A tryptophan lies among the helices of this site, with leucine and isoleucine nearby and charged side chains around them. It belongs to the target, a tetratricopeptide TPR_2 repeat protein from Nostocales.

Target sequence: MEHFPDIERGCQVSEQGTKLQPQLADTWLRHSQVLILARKHREALEALKKAWELLADCGYLQSVPAAFWLGESYRVLKNAKASKRWWEVAAQGCQELRLFNPAMADYWLGRVDVSLGG

Starting minibinder, 77 residues: MESAREILERFKEKLKNSDDKEKVGDEFIDAVKKLEASNPSEVAFLWDIIVDDAYRNGSEESKLLLALFALLSAASQ

The binder's third helix lies against that tryptophan, Trp69, and the target's Tyr107, while its fourth meets the target's Phe4 and Pro5. All structures and binding changes here are computed, not measured. Each mutant alters the best binder so far, the baseline, and its replacements carry forward only where stated.

Is it correct to say that glutamate in place of Lys34 outperforms the baseline?

Prediction: No, performance is on par. Neither side chain makes lasting contact with the target from the second helix, which probably explains why reversing the charge matters little.

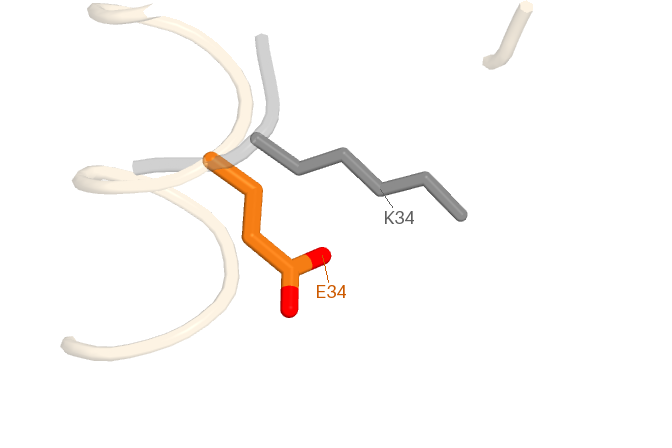
Glutamate (orange) in place of Lys34 (gray), with no target residue (blue in other close-ups) near enough to draw. Only one of the repeated predictions is pictured each time, with dashes for its possible hydrogen bonds; the discussion ignores those that don't recur across predictions.

Is isoleucine in place of Tyr55 a gain or a loss for binding?

Prediction: Seemingly a loss. Tyrosine rests against the target's Ile36, Leu37, His41 and Trp69 and hydrogen-bonds to its Glu72. Isoleucine keeps the hydrophobic partners but loses both polar ones, suggesting that reach and a hydroxyl matter.

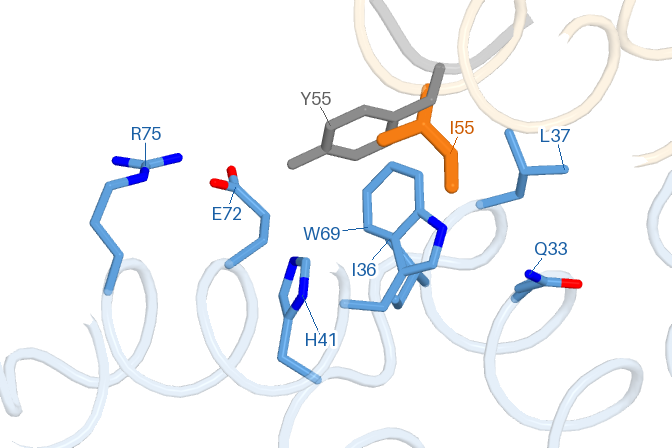
Isoleucine in place of Tyr55, with target Ile36, Leu37, Trp69 and Glu72.

What happens with methionine in place of Glu22 and histidine in place of Val51?

Prediction: Binding gets much weaker. Methionine meets the target's Glu2. Histidine keeps valine's target partners, Gln33 and Trp69, adding Ile36, Leu37 and a hydrogen bond to the Gln33 backbone. Elsewhere, hydrogen bonds to target Asn101 vanish. The larger, polar ring may crowd the interface, but either replacement could be responsible.

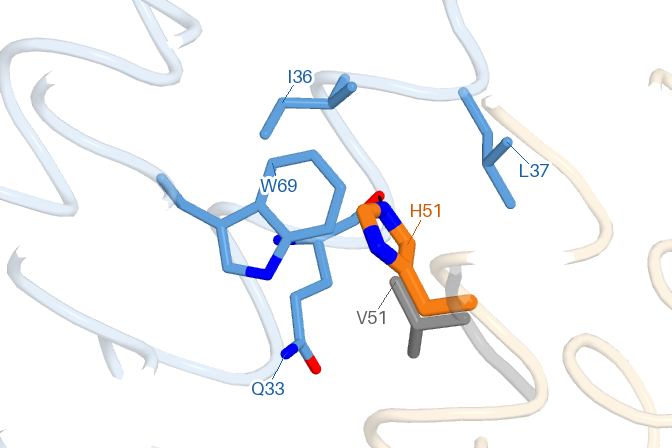
Histidine in place of Val51, with target Gln33, Ile36, Leu37 and Trp69.

With threonine in place of Tyr55, does the mutant bind more or less avidly?

Prediction: Far less avidly, it seems. Threonine reaches only the target's Leu37 and Trp69. Smaller and more polar than isoleucine, it presumably covers even less of this hydrophobic patch.

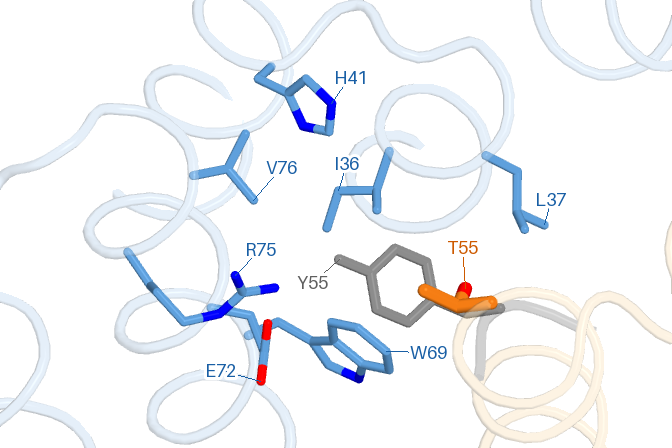
Threonine in place of Tyr55, with target Ile36, Leu37, Trp69 and Glu72.

Does methionine in place of Phe45 outperform the baseline?

Prediction: Yes, and this mutant becomes the baseline. Both side chains lie against the target's Ala103, Met104 and Tyr107. Binder Lys63 gains target Ile7, while hydrogen bonds to target Asn101 disappear. A flexible chain may fit better than a rigid ring, though the contacts do not settle it.

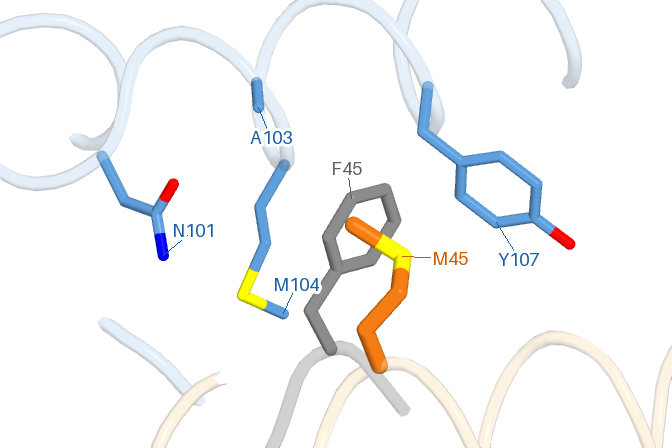
Methionine in place of Phe45, with target Ala103, Met104 and Tyr107.

Would you call threonine in place of Ala70 a gain or a loss?

Prediction: Seemingly a wash. Alanine grazes the target's Val13 from the fourth helix, while threonine settles against target Gly10, Val13 and Ser14. Added contact need not bring added benefit.

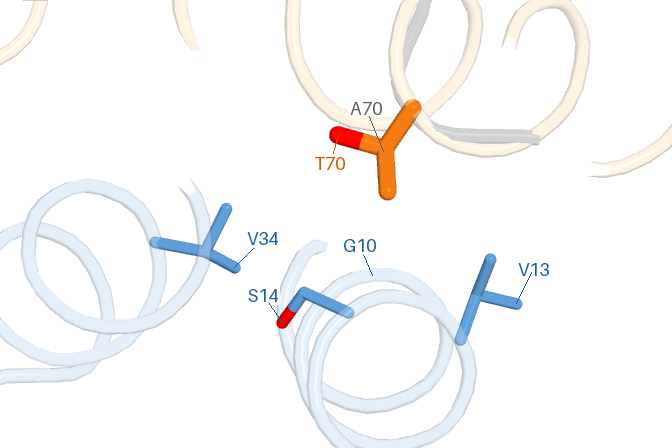
Threonine in place of Ala70, with target Gly10, Val13 and Ser14.

What happens if we go with phenylalanine in place of Trp47?

Prediction: Binding weakens sharply. Tryptophan spans the target's Arg30 and Val34 and hydrogen-bonds to its Gln33. Phenylalanine loses the valine contact and the bond, and the binder shifts. The indole's breadth and NH group probably help seat the third helix.

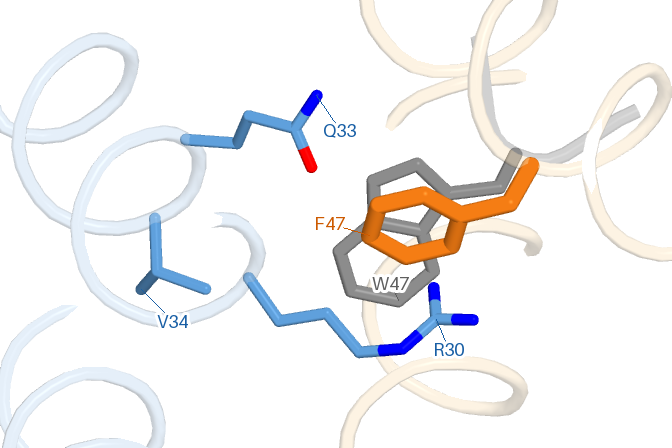
Phenylalanine in place of Trp47, with target Arg30, Gln33 and Val34.

With tyrosine in place of Leu15 and isoleucine in place of Ala70, is binding more or less avid?

Prediction: Much less avid. Tyrosine, on the first helix, gives up leucine's contact with target Phe4, isoleucine presses on target Val13, and the binder moves. Extra bulk at either position could be the cause.

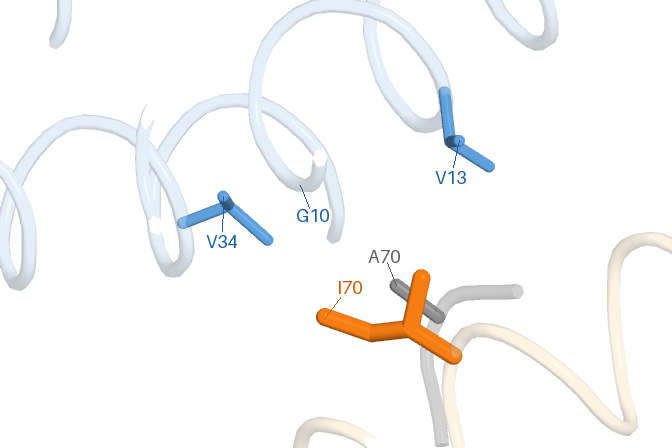
Isoleucine in place of Ala70, with target Gly10, Val13 and Val34.

Can we say that tryptophan in place of Ala54 beats the baseline?

Prediction: No, it underperforms badly. Tryptophan keeps target Leu37 and adds target Phe4, but the binder shifts and its Leu15 loses that same phenylalanine. There seems to be too little room for the ring.

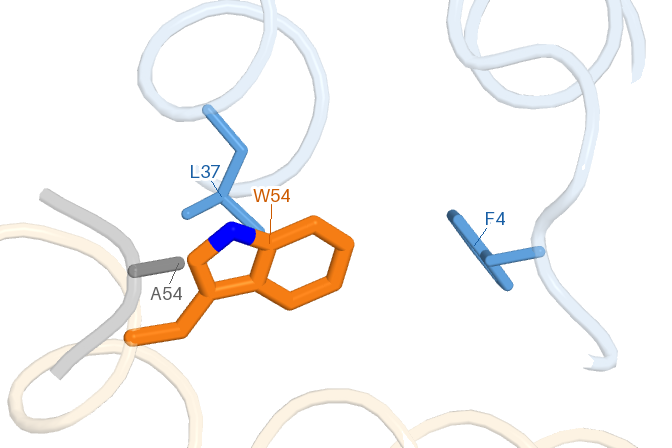
Tryptophan in place of Ala54, with target Phe4 and Leu37.

Is asparagine in place of Asp52, with arginine in place of Leu71, a gain or a loss?

Prediction: Seemingly a large loss. Neutral asparagine forfeits the salt bridge to target Arg111 and the hydrogen bond to target Tyr107. Arginine retains leucine's target partners, Pro5 and Val13. The missing charge is a plausible cause, though it is not tested alone.

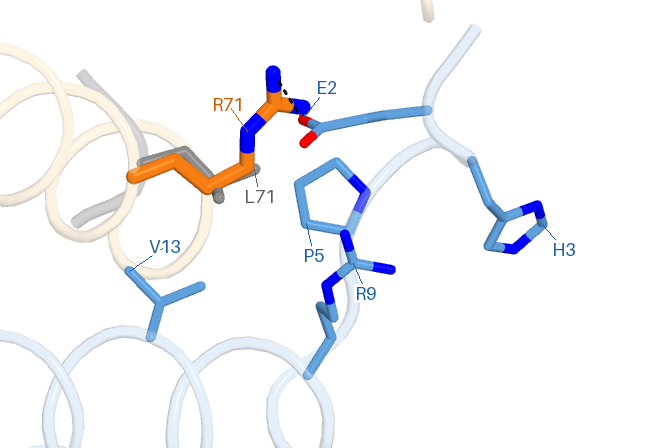
Arginine in place of Leu71, with target Pro5, Arg9 and Val13.

What does tryptophan in place of Leu64 do to binding?

Prediction: It gets far weaker. Tryptophan touches target Phe4 as leucine does, but the binder's Leu15 and Leu68 both lose that ring. One bulky residue apparently disrupts a shared grip.

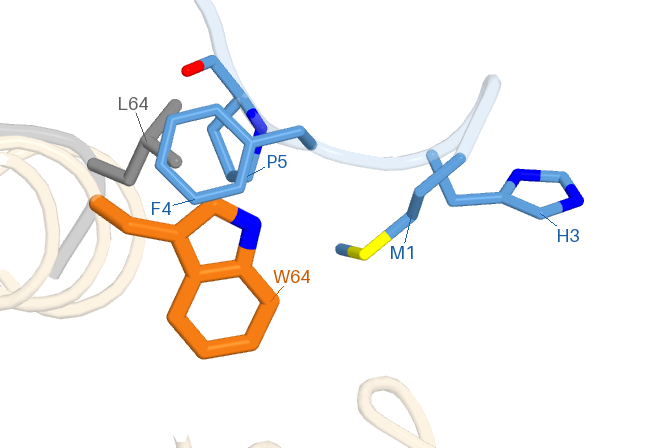
Tryptophan in place of Leu64, with target Phe4 and Pro5.

With asparagine in place of Asp48 and glycine in place of Ala54, does the mutant bind more or less avidly?

Prediction: More avidly, it seems, and both replacements join the baseline. Asparagine keeps target Trp108 and adds packing and a backbone hydrogen bond with target Tyr107, which loses its bond to binder Asp52. Glycine draws back from target Leu37, and binder Leu66 gains target Val34. A neutral amide may suit the aromatic surroundings, but the credit cannot be divided.

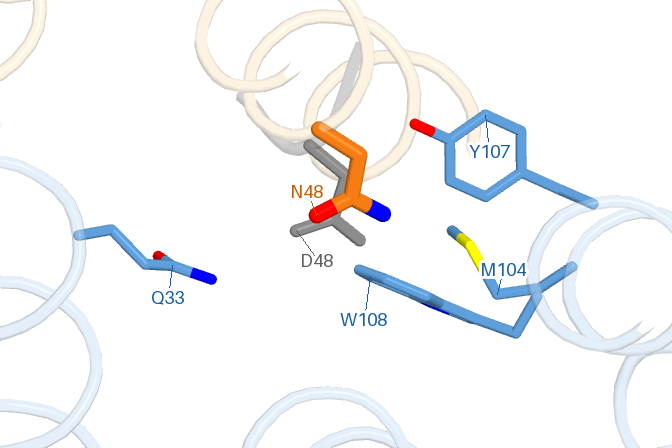
Asparagine in place of Asp48, with target Tyr107 and Trp108.

Does aspartate in place of Ala44, with glutamate in place of Arg56, outperform the baseline?

Prediction: No, it is on par. Glutamate turns a like-charge encounter with target Arg111 into a salt bridge, while aspartate only brushes the target's Arg30 and Met104. The contacts leave the lack of benefit unexplained.

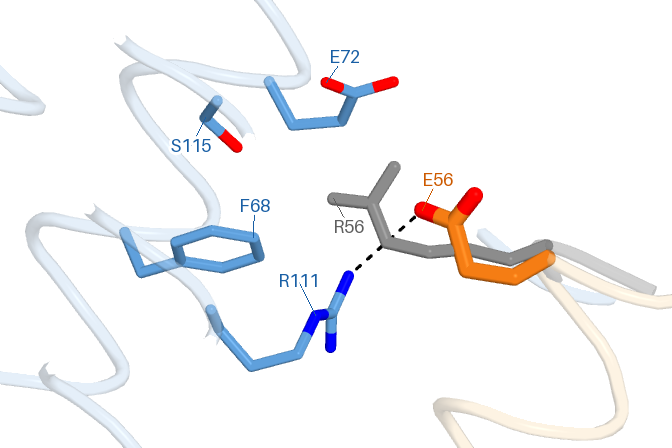
Glutamate in place of Arg56, with target Glu72 and Arg111.

Is aspartate in place of Ala44, on its own, a gain or a loss?

Prediction: Seemingly neither. Like alanine, it merely skims the target near Met104. It is therefore unlikely to be masking a benefit from the previous mutant's salt bridge.

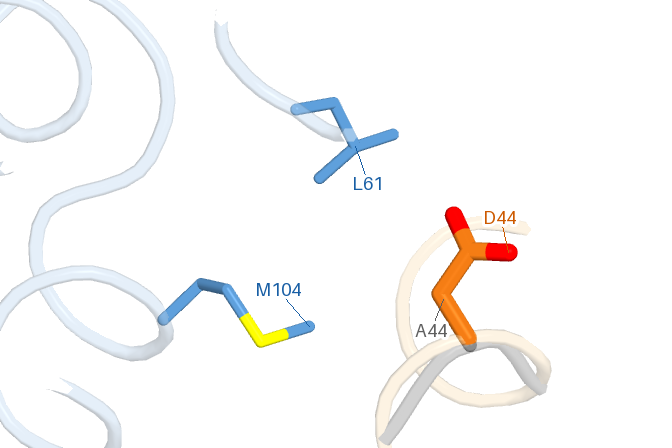
Aspartate in place of Ala44, with target Leu61 and Met104.

What happens with aspartate in place of Gly58 and valine in place of Lys63?

Prediction: Binding is roughly unchanged. Aspartate forms a salt bridge from a binder loop to target Arg39. Valine removes a positive charge near that arginine and trades target Leu37 for Ile7. Water may blunt the value of the charge pairing.

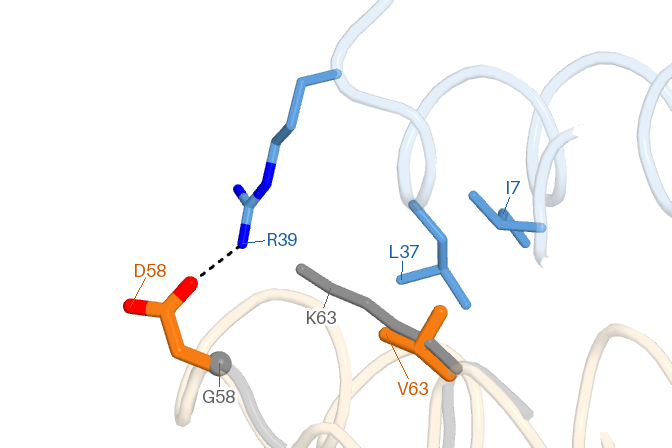
Valine in place of Lys63 and aspartate in place of Gly58, with target Ile7, Leu37 and Arg39.

With asparagine in place of Asp52 and methionine in place of Leu68, is binding more or less avid?

Prediction: Far less avid. The mutant cannot be placed reliably on the target, so its contacts are unknown. In the baseline, aspartate pairs with target Arg111 and leucine covers target Phe4 and Pro5. Both mutants that neutralize Asp52 fare badly, which points to its charge, although each carries a second replacement.

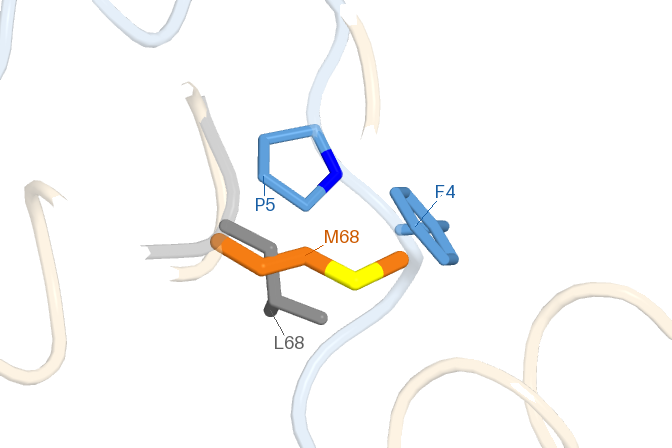
Methionine in place of Leu68, laid onto the baseline's pose, with target Phe4 and Pro5.

Does glutamine in place of Val51, with aspartate in place of Gly54, outperform the baseline?

Prediction: No, it falls far short, and how it would sit on the target is uncertain. Valine lies against the target's Gln33 and Trp69, and glycine just reaches its Leu37. This largely hydrophobic patch may disfavor larger, polar groups at either position.

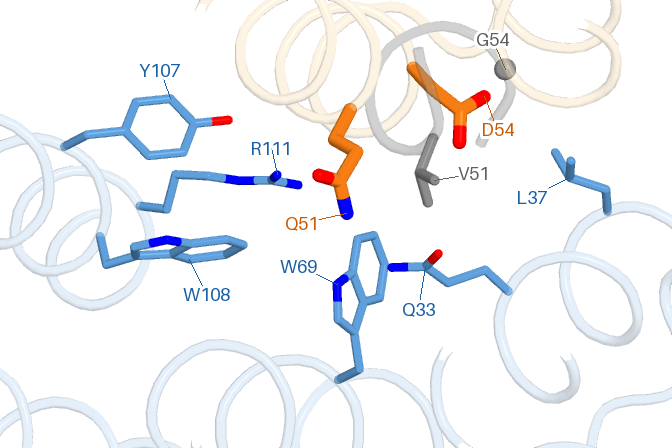
Glutamine in place of Val51 and aspartate in place of Gly54, with target Gln33, Leu37 and Trp69.

Would you call tyrosine in place of Lys21 a gain or a loss?

Prediction: Seemingly a large loss. Lysine only grazes target Phe4 from the second helix. Tyrosine leans fully against it, while binder Leu15 loses its hold there. The new ring may displace a more useful contact.

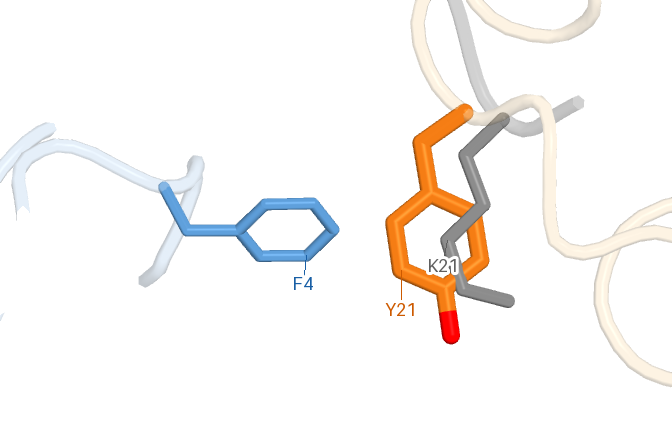
Tyrosine in place of Lys21 beside target Phe4, with the baseline laid onto the mutant's pose.

What happens with methionine in place of Lys21 and threonine in place of Lys63?

Prediction: Nothing really; binding is roughly unchanged. Methionine settles against target Phe4 without dislodging binder Leu15, perhaps because it bends where tyrosine cannot. Threonine, like valine before it, exchanges target Leu37 for Ile7 and removes the positive charge near target Arg39.

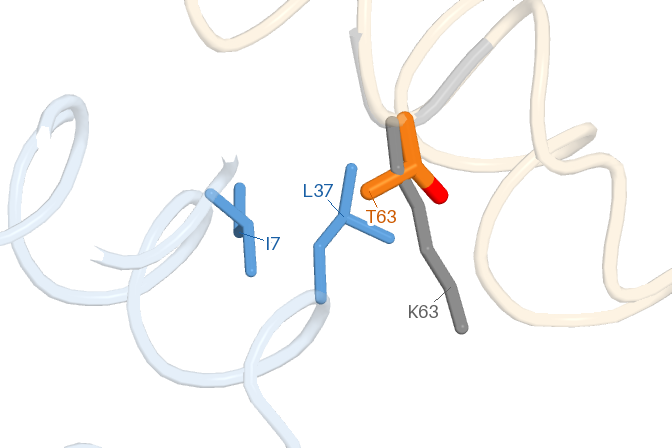
Threonine in place of Lys63, with target Ile7 and Leu37.

The best design overall carries methionine in place of Phe45, asparagine in place of Asp48 and glycine in place of Ala54, all on the third helix. It is predicted to bind far better than the starting minibinder.

Final sequence: MESAREILERFKEKLKNSDDKEKVGDEFIDAVKKLEASNPSEVAMLWNIIVDDGYRNGSEESKLLLALFALLSAASQ

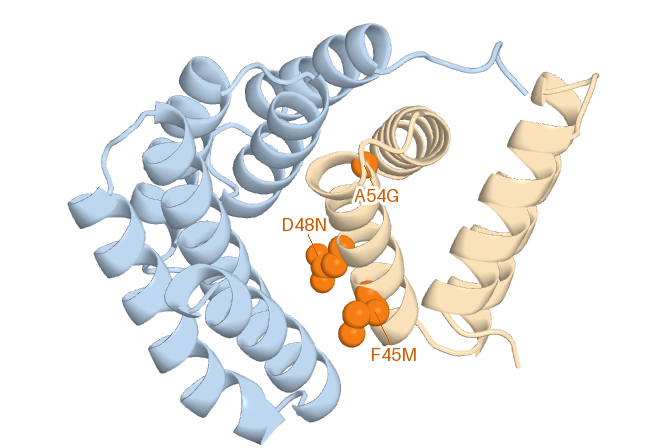
The final complex, with the target pale blue, the binder pale orange and the side chains that differ from the start as orange spheres.

So what does this target want from a binder? On the third helix, the predictions favor two large aromatics that can also hydrogen-bond: Trp47 against target Arg30, Gln33 and Val34, and Tyr55 across target Ile36, Leu37, Trp69 and Glu72. They prefer flexible methionine to phenylalanine at position 45, beside target Met104 and Tyr107. Paired replacements suggest, less firmly, a neutral amide at 48, a compact hydrophobic residue at 51, a negative charge at 52 for target Arg111, and very little side chain at 54.

Around target Phe4, the predictions favor keeping the binder's leucines at 15, 64 and 68 and avoiding new aromatic bulk at 21, 54 or 64. Extra salt bridges from positions 56 and 58 bring no predicted gain, so preserving the central fit appears to matter more than adding contacts around it.